# Reading the interface between a nanobody and a glutaredoxin

The starting design is a nanobody (VHH) that lies against a strand and the neighboring helices of a glutaredoxin from a Candidatus Fermentithermobacillaceae bacterium.

Starting binder: QVQLQESGGGLVQAGGSLRLSCAASGRTSLLLSMGWFRQAPGKEREFVTAIDLVFGSTNYADSVKGRFTISRDNAKNTAYLQMNSLKPEDTAVYYCAGNTDNSSNLRNPPKYWGQGTQVTVSS

Target: MARIEITIMGSRKIKHRTGCCGSRTQEEVILGYIPSLYRRFGQRRISCRYLDIDDPGAQDYPEVVDAVRRKEISLPVALREGKVIFHGQGTLFKLPDYIQQELEAAGDAGLRTPPQSRREQGRGSE

The two are predicted to dock like this:
């Protein structure tokens, strides 16, 4: 099974207050969050990257950038296979359940493991 | 924008079955929910069912629970409505609908609408 590849689009220009006197950029929040996904799911099953809306790579998603600029959707935006899966407040919190669902669906759909000489049945997974 | 095109409508006897399709095209990368509304002659358009395209969770109007099933094929950008045990009261124009917000499951007004397909259930 191919790894689940997630791109999280955000902006280093967006600032969030932390406590009474501190702040973090949206970039910092997202980059700080990504390790928790790797701890839960592992790098064999997922790949997760940050993409800033102002970086040249954002041009690979012109429909998404345009929708954000028009305020049709809001940052942060989670993307998989070129499609929006979540946007706006709460996007990061929804990712673990989404990834879990996709890993289970791939296991159910594929139910075969790679061929193994000792096993009489295959269970594709993922 | 997103264009929605329904197909599969027609005439069917009471107790029969029919399957509607709704193909989405255009800027489908933003589409997070799809569903169906219907409008009978002289009545207001009413919610039938919706599906969250990300999680696959579904909602149904009480009048169709147990008889109708919504599903999707994300690779084809298509939603399906399987209608079983059809009744004359199900006669209506069925509209595909879609939105960029999956949290509402189409309970907020949909942004995108198809042109509708007629379903007629004869007694």
């Amino acid at each position: 099974m191919a790894r689940i590849e997630i791109t999280i689009m955000g902006s280093r220009k967006i600032k969030h207050r932390t406590g009474c006197c501190g702040s973090r950029t949206q970039e910092e929040v997202i980059l700080g969050y990504i390790p928790s996904l790797y701890r839960r799911f592992g790098q064999r099953r997922i790949s997760c990257r940050y993409l800033d809306i102002d970086d040249p790579g954002a041009q690979d998603y012109p429909e998404v950038v345009d929708a954000v600029r028009r305020k049709e959707i809001s940052l942060p935006v989670a993307l998989r296979e070129g499609k929006v899966i979540f946007h706006g407040q709460g996007t990061l919190f929804k990712l673990p359940d989404y990834i879990q669902q996709e890993l289970e669906a791939a296991g159910d759909a594929g139910l075969r493991t790679p061929p193994q000489s000792r096993r009489e049945q295959g269970r594709g997974s993922e | 924008q997103v264009q929605l095109q329904e197909s599969g409508g027609g005439l069917v006897q009471a107790g029969g079955s029919l399957r509607l399709s709704c193909a989405a095209s255009g800027r489908t990368s933003l589409l997070l929910s799809m569903g169906w509304f219907r409008q009978a002659p002289g009545k207001e358009r009413e919610f039938v069912t919706a599906i969250d395209l990300v999680f696959g969770s579904t909602n149904y109007a009480d009048s169709v629970k147990g008889r109708f099933t919504i599903s999707r094929d994300n690779a084809k950008n298509t939603a399906y409505l399987q209608m079983n045990s059809l009744k004359p009261e199900d006669t209506a124009v069925y509209y595909c609908a879609g939105n960029t917000d999956n949290s509402s499951n189409l309970r907020n007004p949909p942004k995108y609408w198809g042109q509708g397909t007629q379903v007629t259930v004869s007694s």

All structures and binding outcomes here are computed, not measured. Numbering is sequential along each chain rather than by an antibody scheme, and every substitution is in the binder.

In the binder's CDR1, R27, S29 and L30 meet the target helix bearing E63, while S29 and L32 also reach the target strand around V84. In CDR2, V54 and F55 rest against target F86 and Y98. The backbone of T100, in CDR3, hydrogen-bonds to target H87, and framework residue N77 hydrogen-bonds to target K83. This design is the initial running best.

## R27Y, S29D and L30Q

Binder R27 forms a salt bridge with target D66, S29 hydrogen-bonds to target E63 and V84, and L30 packs against target V64 and A67. What do these substitutions do to predicted affinity?

They lower it sharply, leaving no reliable pose. Plausibly, aspartate repels target E63 while the salt bridge and hydrophobic packing suffer, but the effects cannot be separated.

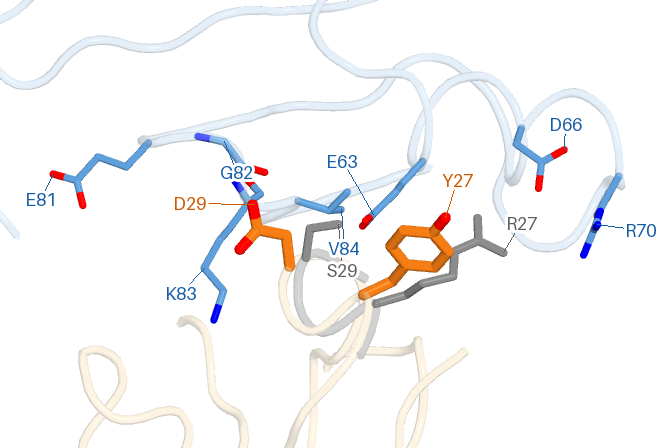
S29D and R27Y overlaid on the earlier pose near target E63, D66 and K83, with old side chains gray, new ones orange and target residues blue. Each close-up shows one of several predicted models, with close polar atoms joined by dashes; some don't hold up in repeat predictions, and the text doesn't count them.

## T100L and N108K

In CDR3, T100 bonds to target H87 through its backbone, and N108 has no lasting contact. Should this variant be expected to bind worse than the running best?

No, it should bind far better, and it becomes the running best. L100 keeps the backbone bond and adds packing against target loop residues E72 and I73, while K108 makes no steady contact. Leucine's longer nonpolar reach is the likely explanation, though it is not tested alone.

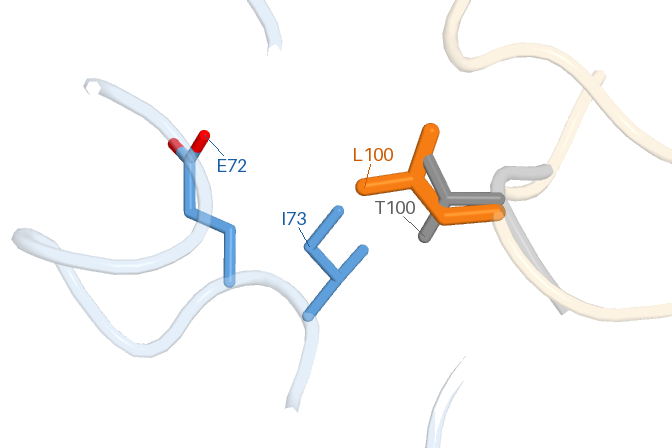
T100L beside target E72 and I73.

## R27N and L32W

Binder R27 now lies against target E63 and pairs with target E72, while L32 packs on target V84 and I85. Are these substitutions likely to make the binder stickier?

No, it is predicted to be much less sticky, and cannot be placed with confidence. Asparagine cannot form the salt bridge, and tryptophan may be too bulky against the strand.

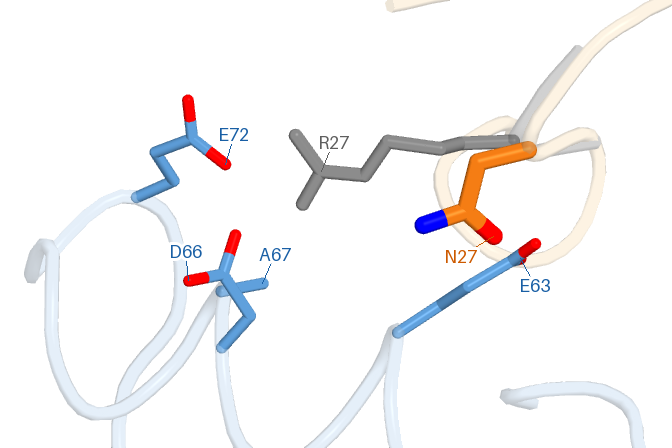
R27N overlaid on the earlier pose near target E63, D66 and E72.

## R27Y and L100Q

Binder R27 and L100 both reach target E72, and L100 also covers target I73. Assume these substitutions are introduced: is binding predicted to drop?

Yes, steeply, and no dependable pose emerges. Losing a positive charge near the target's acidic residues could contribute, as could putting a polar amide against isoleucine.

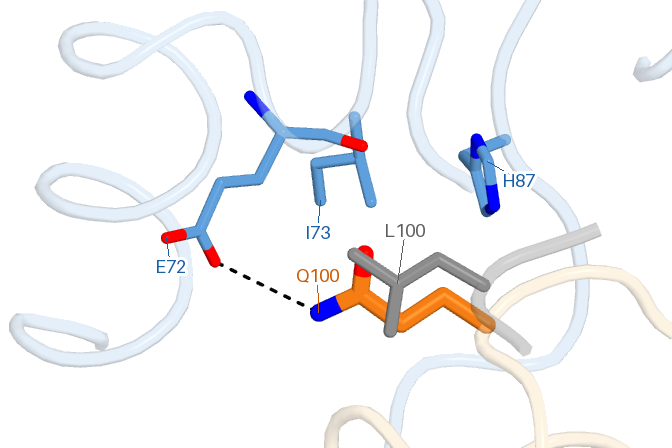
L100Q near target E72, I73 and H87.

## L30G, L32V and L100P

These binder leucines pack against target V64 and A67, V84 and I85, and E72 and I73, respectively. What happens to the computed affinity?

It falls a long way, with no settled binding position. All three replacements offer less nonpolar surface, which probably weakens packing. Proline also restricts the loop and lacks a backbone NH.

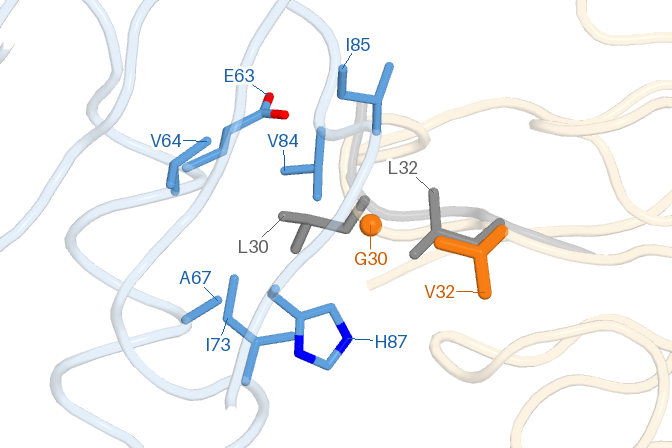
L30G and L32V overlaid on the earlier pose near target V64, A67, V84 and I85.

## G26F, L30R and L100R

Binder G26, in CDR1, only grazes target E63, while L30 and L100 cover target V64 and I73, respectively. Should the model favor the running best over this variant?

Yes, by a wide margin, and the variant's placement is uncertain. Despite the acidic residues nearby, arginines may be costly to bury against these nonpolar side chains. Replacing glycine could also strain CDR1.

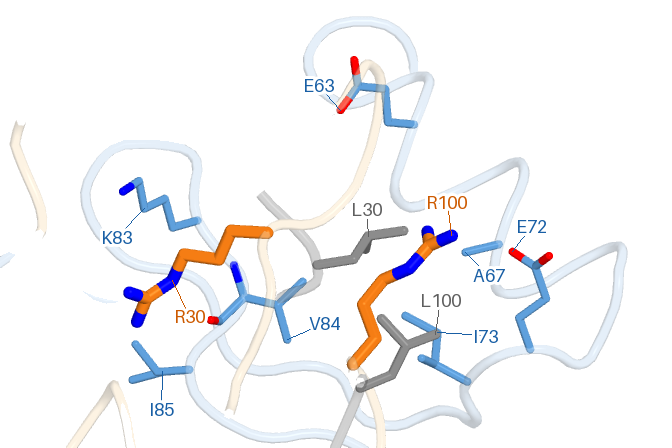
L30R and L100R overlaid on the earlier pose near target E63, A67, E72 and I73.

## L30A and I51A

Binder L30 nestles against target V64 and A67, whereas I51, in CDR2, has no regular contact. Is a stickier binder likely?

No, predicted binding is far weaker, with no trustworthy pose. Alanine may be too short to reach the helix, and trimming I51 may loosen the nanobody's own packing.

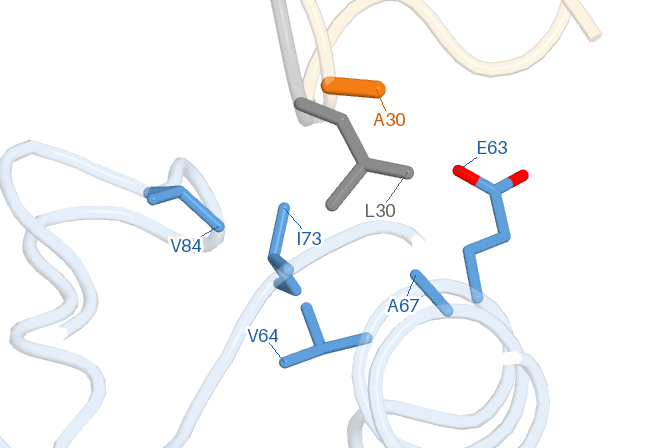
L30A overlaid on the earlier pose near target V64, A67 and I73.

## L32G, L100M and N102D

Binder L32 sits on the target strand and L100 on the target loop. N102, in CDR3, hydrogen-bonds to the backbone of target I85 and touches target F86. With these substitutions, is binding predicted to drop?

Yes, heavily, and the model finds no convincing pose. Glycine removes a packing side chain, and aspartate lacks asparagine's hydrogen-bond donor. Either could obscure the effect of the milder change to methionine.

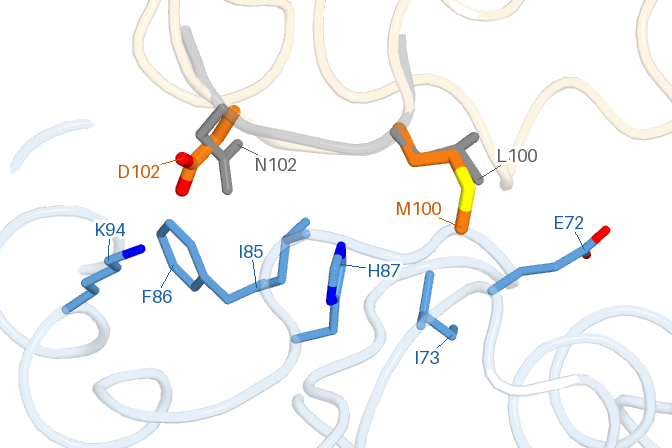
L100M and N102D overlaid on the earlier pose near target I73, I85, F86 and K94.

## N102V and K111H

In CDR3, N102 bonds to the backbone of target I85, and K111 forms a salt bridge with target E72. How does predicted affinity respond?

It declines greatly, and the pose becomes unreliable. Valine's side chain cannot hydrogen-bond and histidine is mostly uncharged, so both polar attachments are probably compromised.

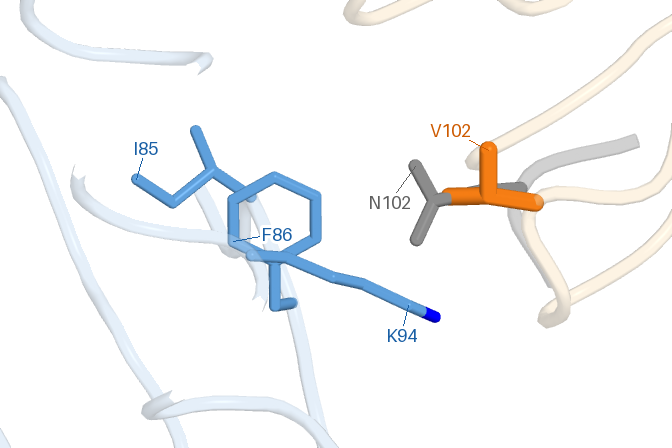
N102V near target I85, F86 and K94.

## S29N, F55L and N105T

Binder S29 hydrogen-bonds to target E63, touches target K83 and pairs backbones with target V84. F55 lies against target F86, D97 and Y98, while N105, in CDR3, makes no stable contact. Is this variant expected to bind worse than the running best?

No, it should bind better, and all three substitutions carry forward. N29 preserves serine's contacts, L55 retains target F86 and Y98, and T105 stays clear. Binder L30 loses target A67, and binder N77 loses its bond to target K83. These contacts do not explain the gain.

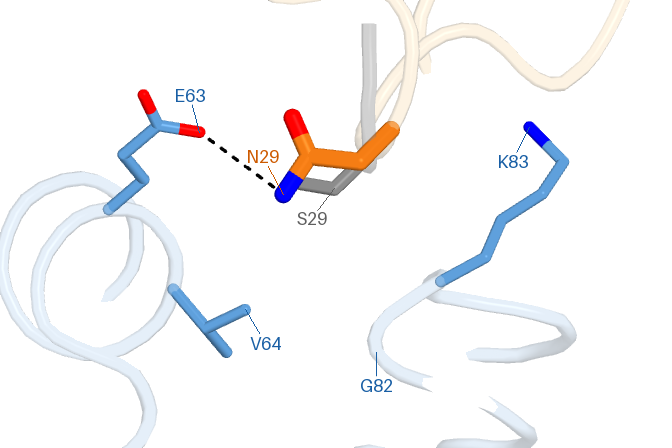
S29N near target E63, V64 and K83.

## R27D and N29R

Binder R27 rests on target E63, close to the like charge of target R70. N29 links to target E63, K83 and V84. Are these substitutions likely to add stickiness?

No, the prediction is much weaker binding, without a credible pose. Aspartate brings negative charge to a largely acidic patch, and arginine may be crowded or repelled by target K83.

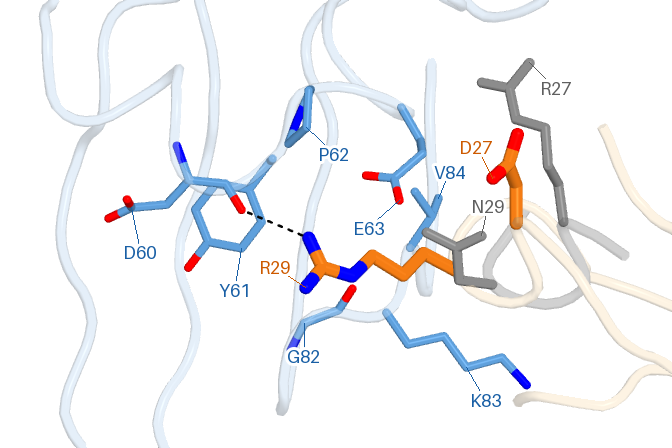
N29R and R27D near target D60, E63 and K83.

## L55R, L100H and D101N

Binder L55 packs against target F86 and Y98, L100 covers target I73, and D101, in CDR3, just brushes target H87. Suppose all three are changed: is binding predicted to drop?

Yes, the variant falls behind the running best. R55 keeps target F86 but loses Y98 and approaches the positive target K94, a plausible source of repulsion. H100 and N101 retain their predecessors' contacts, and binder L30 regains target A67.

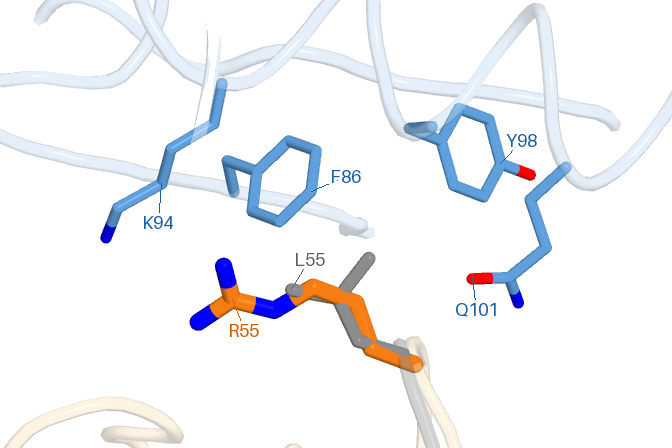
L55R among target F86, K94 and Y98.

## R27Q and N29H

Binder R27 and N29 both contact target E63, and N29 also holds the target strand. What is the modelled effect on affinity?

It drops substantially. Q27 hardly reaches target E63, whereas H29 keeps asparagine's contacts and adds packing on that glutamate. Lost positive charge or the bulkier ring may be responsible, but the contacts change little for so large a decline.

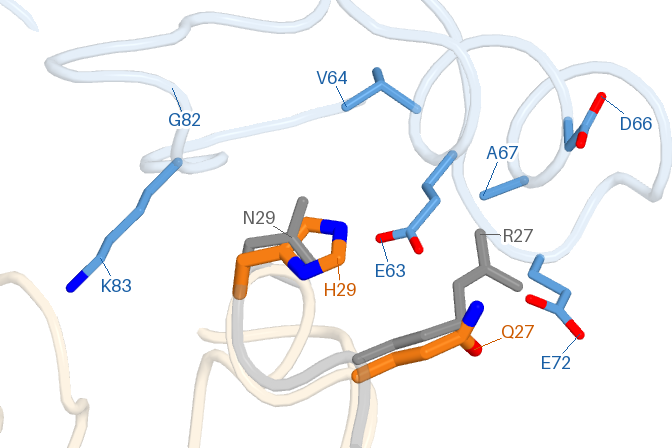
N29H and R27Q near target E63, E72 and K83.

## L55F, T58A and L100T

Binder L55 meets target F86 and Y98, L100 meets target I73, and T58, in CDR2, has no persistent contact. Should this variant be expected to bind worse than the running best?

Yes, far worse, with no well-defined pose. Phenylalanine at 55 was present in an earlier running best, so suspicion falls more on threonine's short reach at 100 or an indirect effect of T58A.

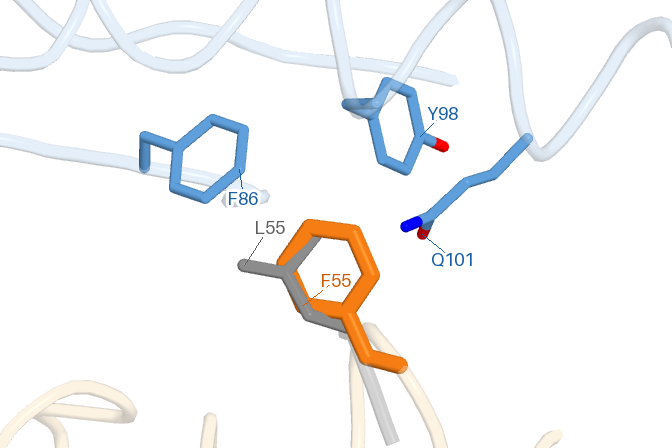
L55F near target F86, Y98 and Q101.

## N99S and D101E

In CDR3, N99 has no steady contact and D101 only skims target H87. Is this pair likely to make the binder stickier?

Yes, it is predicted to be stickier, and it becomes the running best. S99 and E101 engage the target no more than their predecessors, and binder R27 stops packing on target E63. The contacts leave the improvement unexplained, though CDR3 may adopt a more favorable shape.

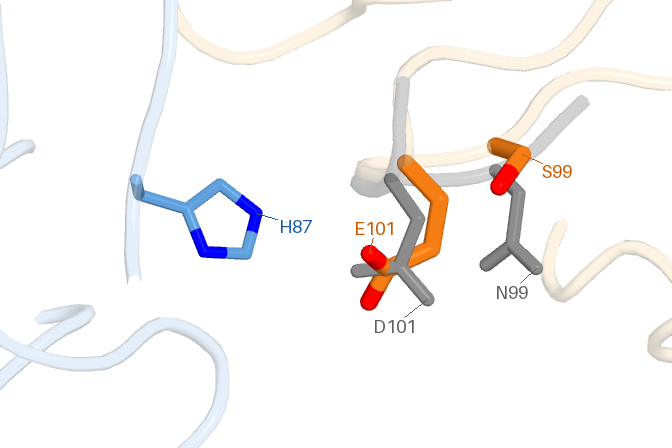
D101E and N99S near target H87.

## N29W and N102D

Binder N29 pairs with the backbone of target V84, and N102 bonds to that of target I85. If both are replaced, is binding predicted to drop?

Yes, severely, and the pose shifts. W29 keeps a hydrogen bond to target E63 and spreads across target V64, A67, I73 and V84, while D102 forms a salt bridge with target K94. However, both bonds to the strand's backbone disappear. Binder L32 moves from target V84 and I85 to H87, and binder L100 leaves target I73. The new contacts apparently cannot replace the original fit.

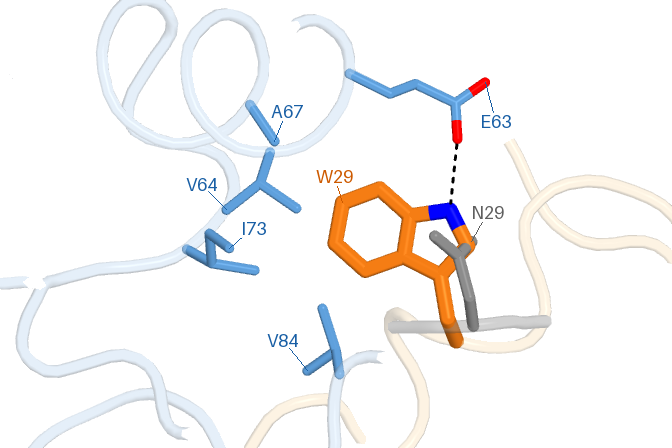
N29W near target E63, V64, I73 and V84, with the old binder overlaid on the new pose.

## L32F and L55V

Binder L32 packs against target V84 and I85, and L55 against target F86. What do these substitutions do to predicted affinity?

They reduce it greatly, and no secure pose remains. Both keep hydrophobic character, so shape is the likely problem: phenylalanine may crowd the strand, or valine may fall short.

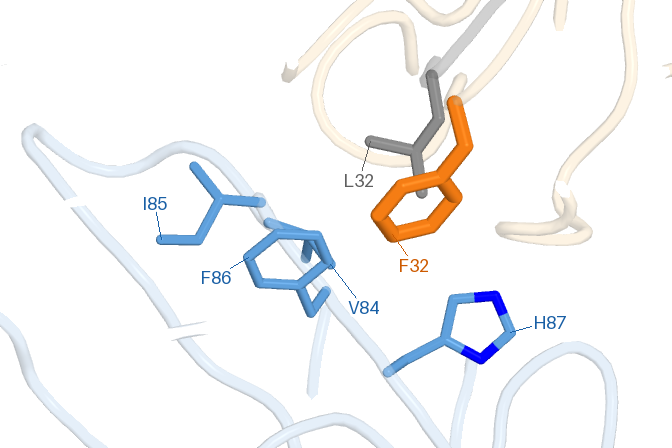
L32F beside target V84, I85, F86 and H87.

## The overall best design

The best design carries S29N, F55L, N99S, T100L, D101E, N105T and N108K. It has a confidently modelled interface and is predicted to bind far better than the start.

Final binder: QVQLQESGGGLVQAGGSLRLSCAASGRTNLLLSMGWFRQAPGKEREFVTAIDLVLGSTNYADSVKGRFTISRDNAKNTAYLQMNSLKPEDTAVYYCAGSLENSSTLRKPPKYWGQGTQVTVSS

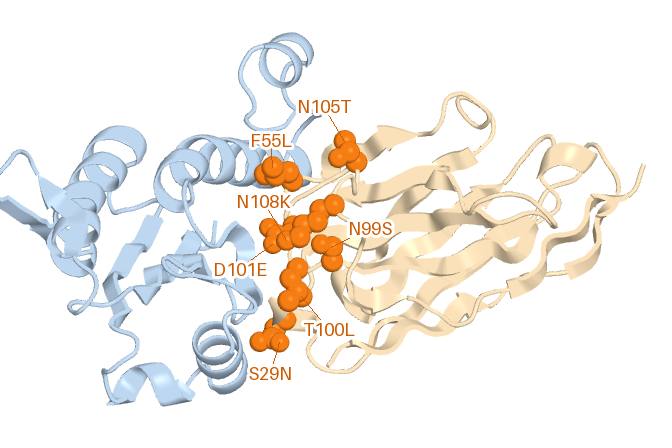
The final complex, with the target pale blue, the binder pale orange and side chains that differ from the start as orange spheres.

## What this target wants from a binder

Because every variant combines substitutions, preferences at single positions are inferences.

The predictions favor a close fit along the target strand from K83 to H87. Binder N29 pairs backbones with target V84 and hydrogen-bonds to target E63, a role suited to a small, neutral, polar residue. Binder N102 bonds to the backbone of target I85, and the backbone of binder L100 bonds to target H87.

Around these bonds, the predictions favor medium-sized aliphatic side chains: binder L32 on target V84 and I85, V54 on target I85, F86 and Y98, L55 on target F86, and L100 on target I73. Binder L30 lies against the helix at target E63. Positive charges from binder R27 and K111 complement target E72.

The predictions disfavor removing those charges, shrinking the leucines at binder positions 30, 32 and 100, or making them polar. They also argue against bulky rings at binder 29 or 32, a charge at 29, replacing N102, and a positive side chain at 55 near target K94.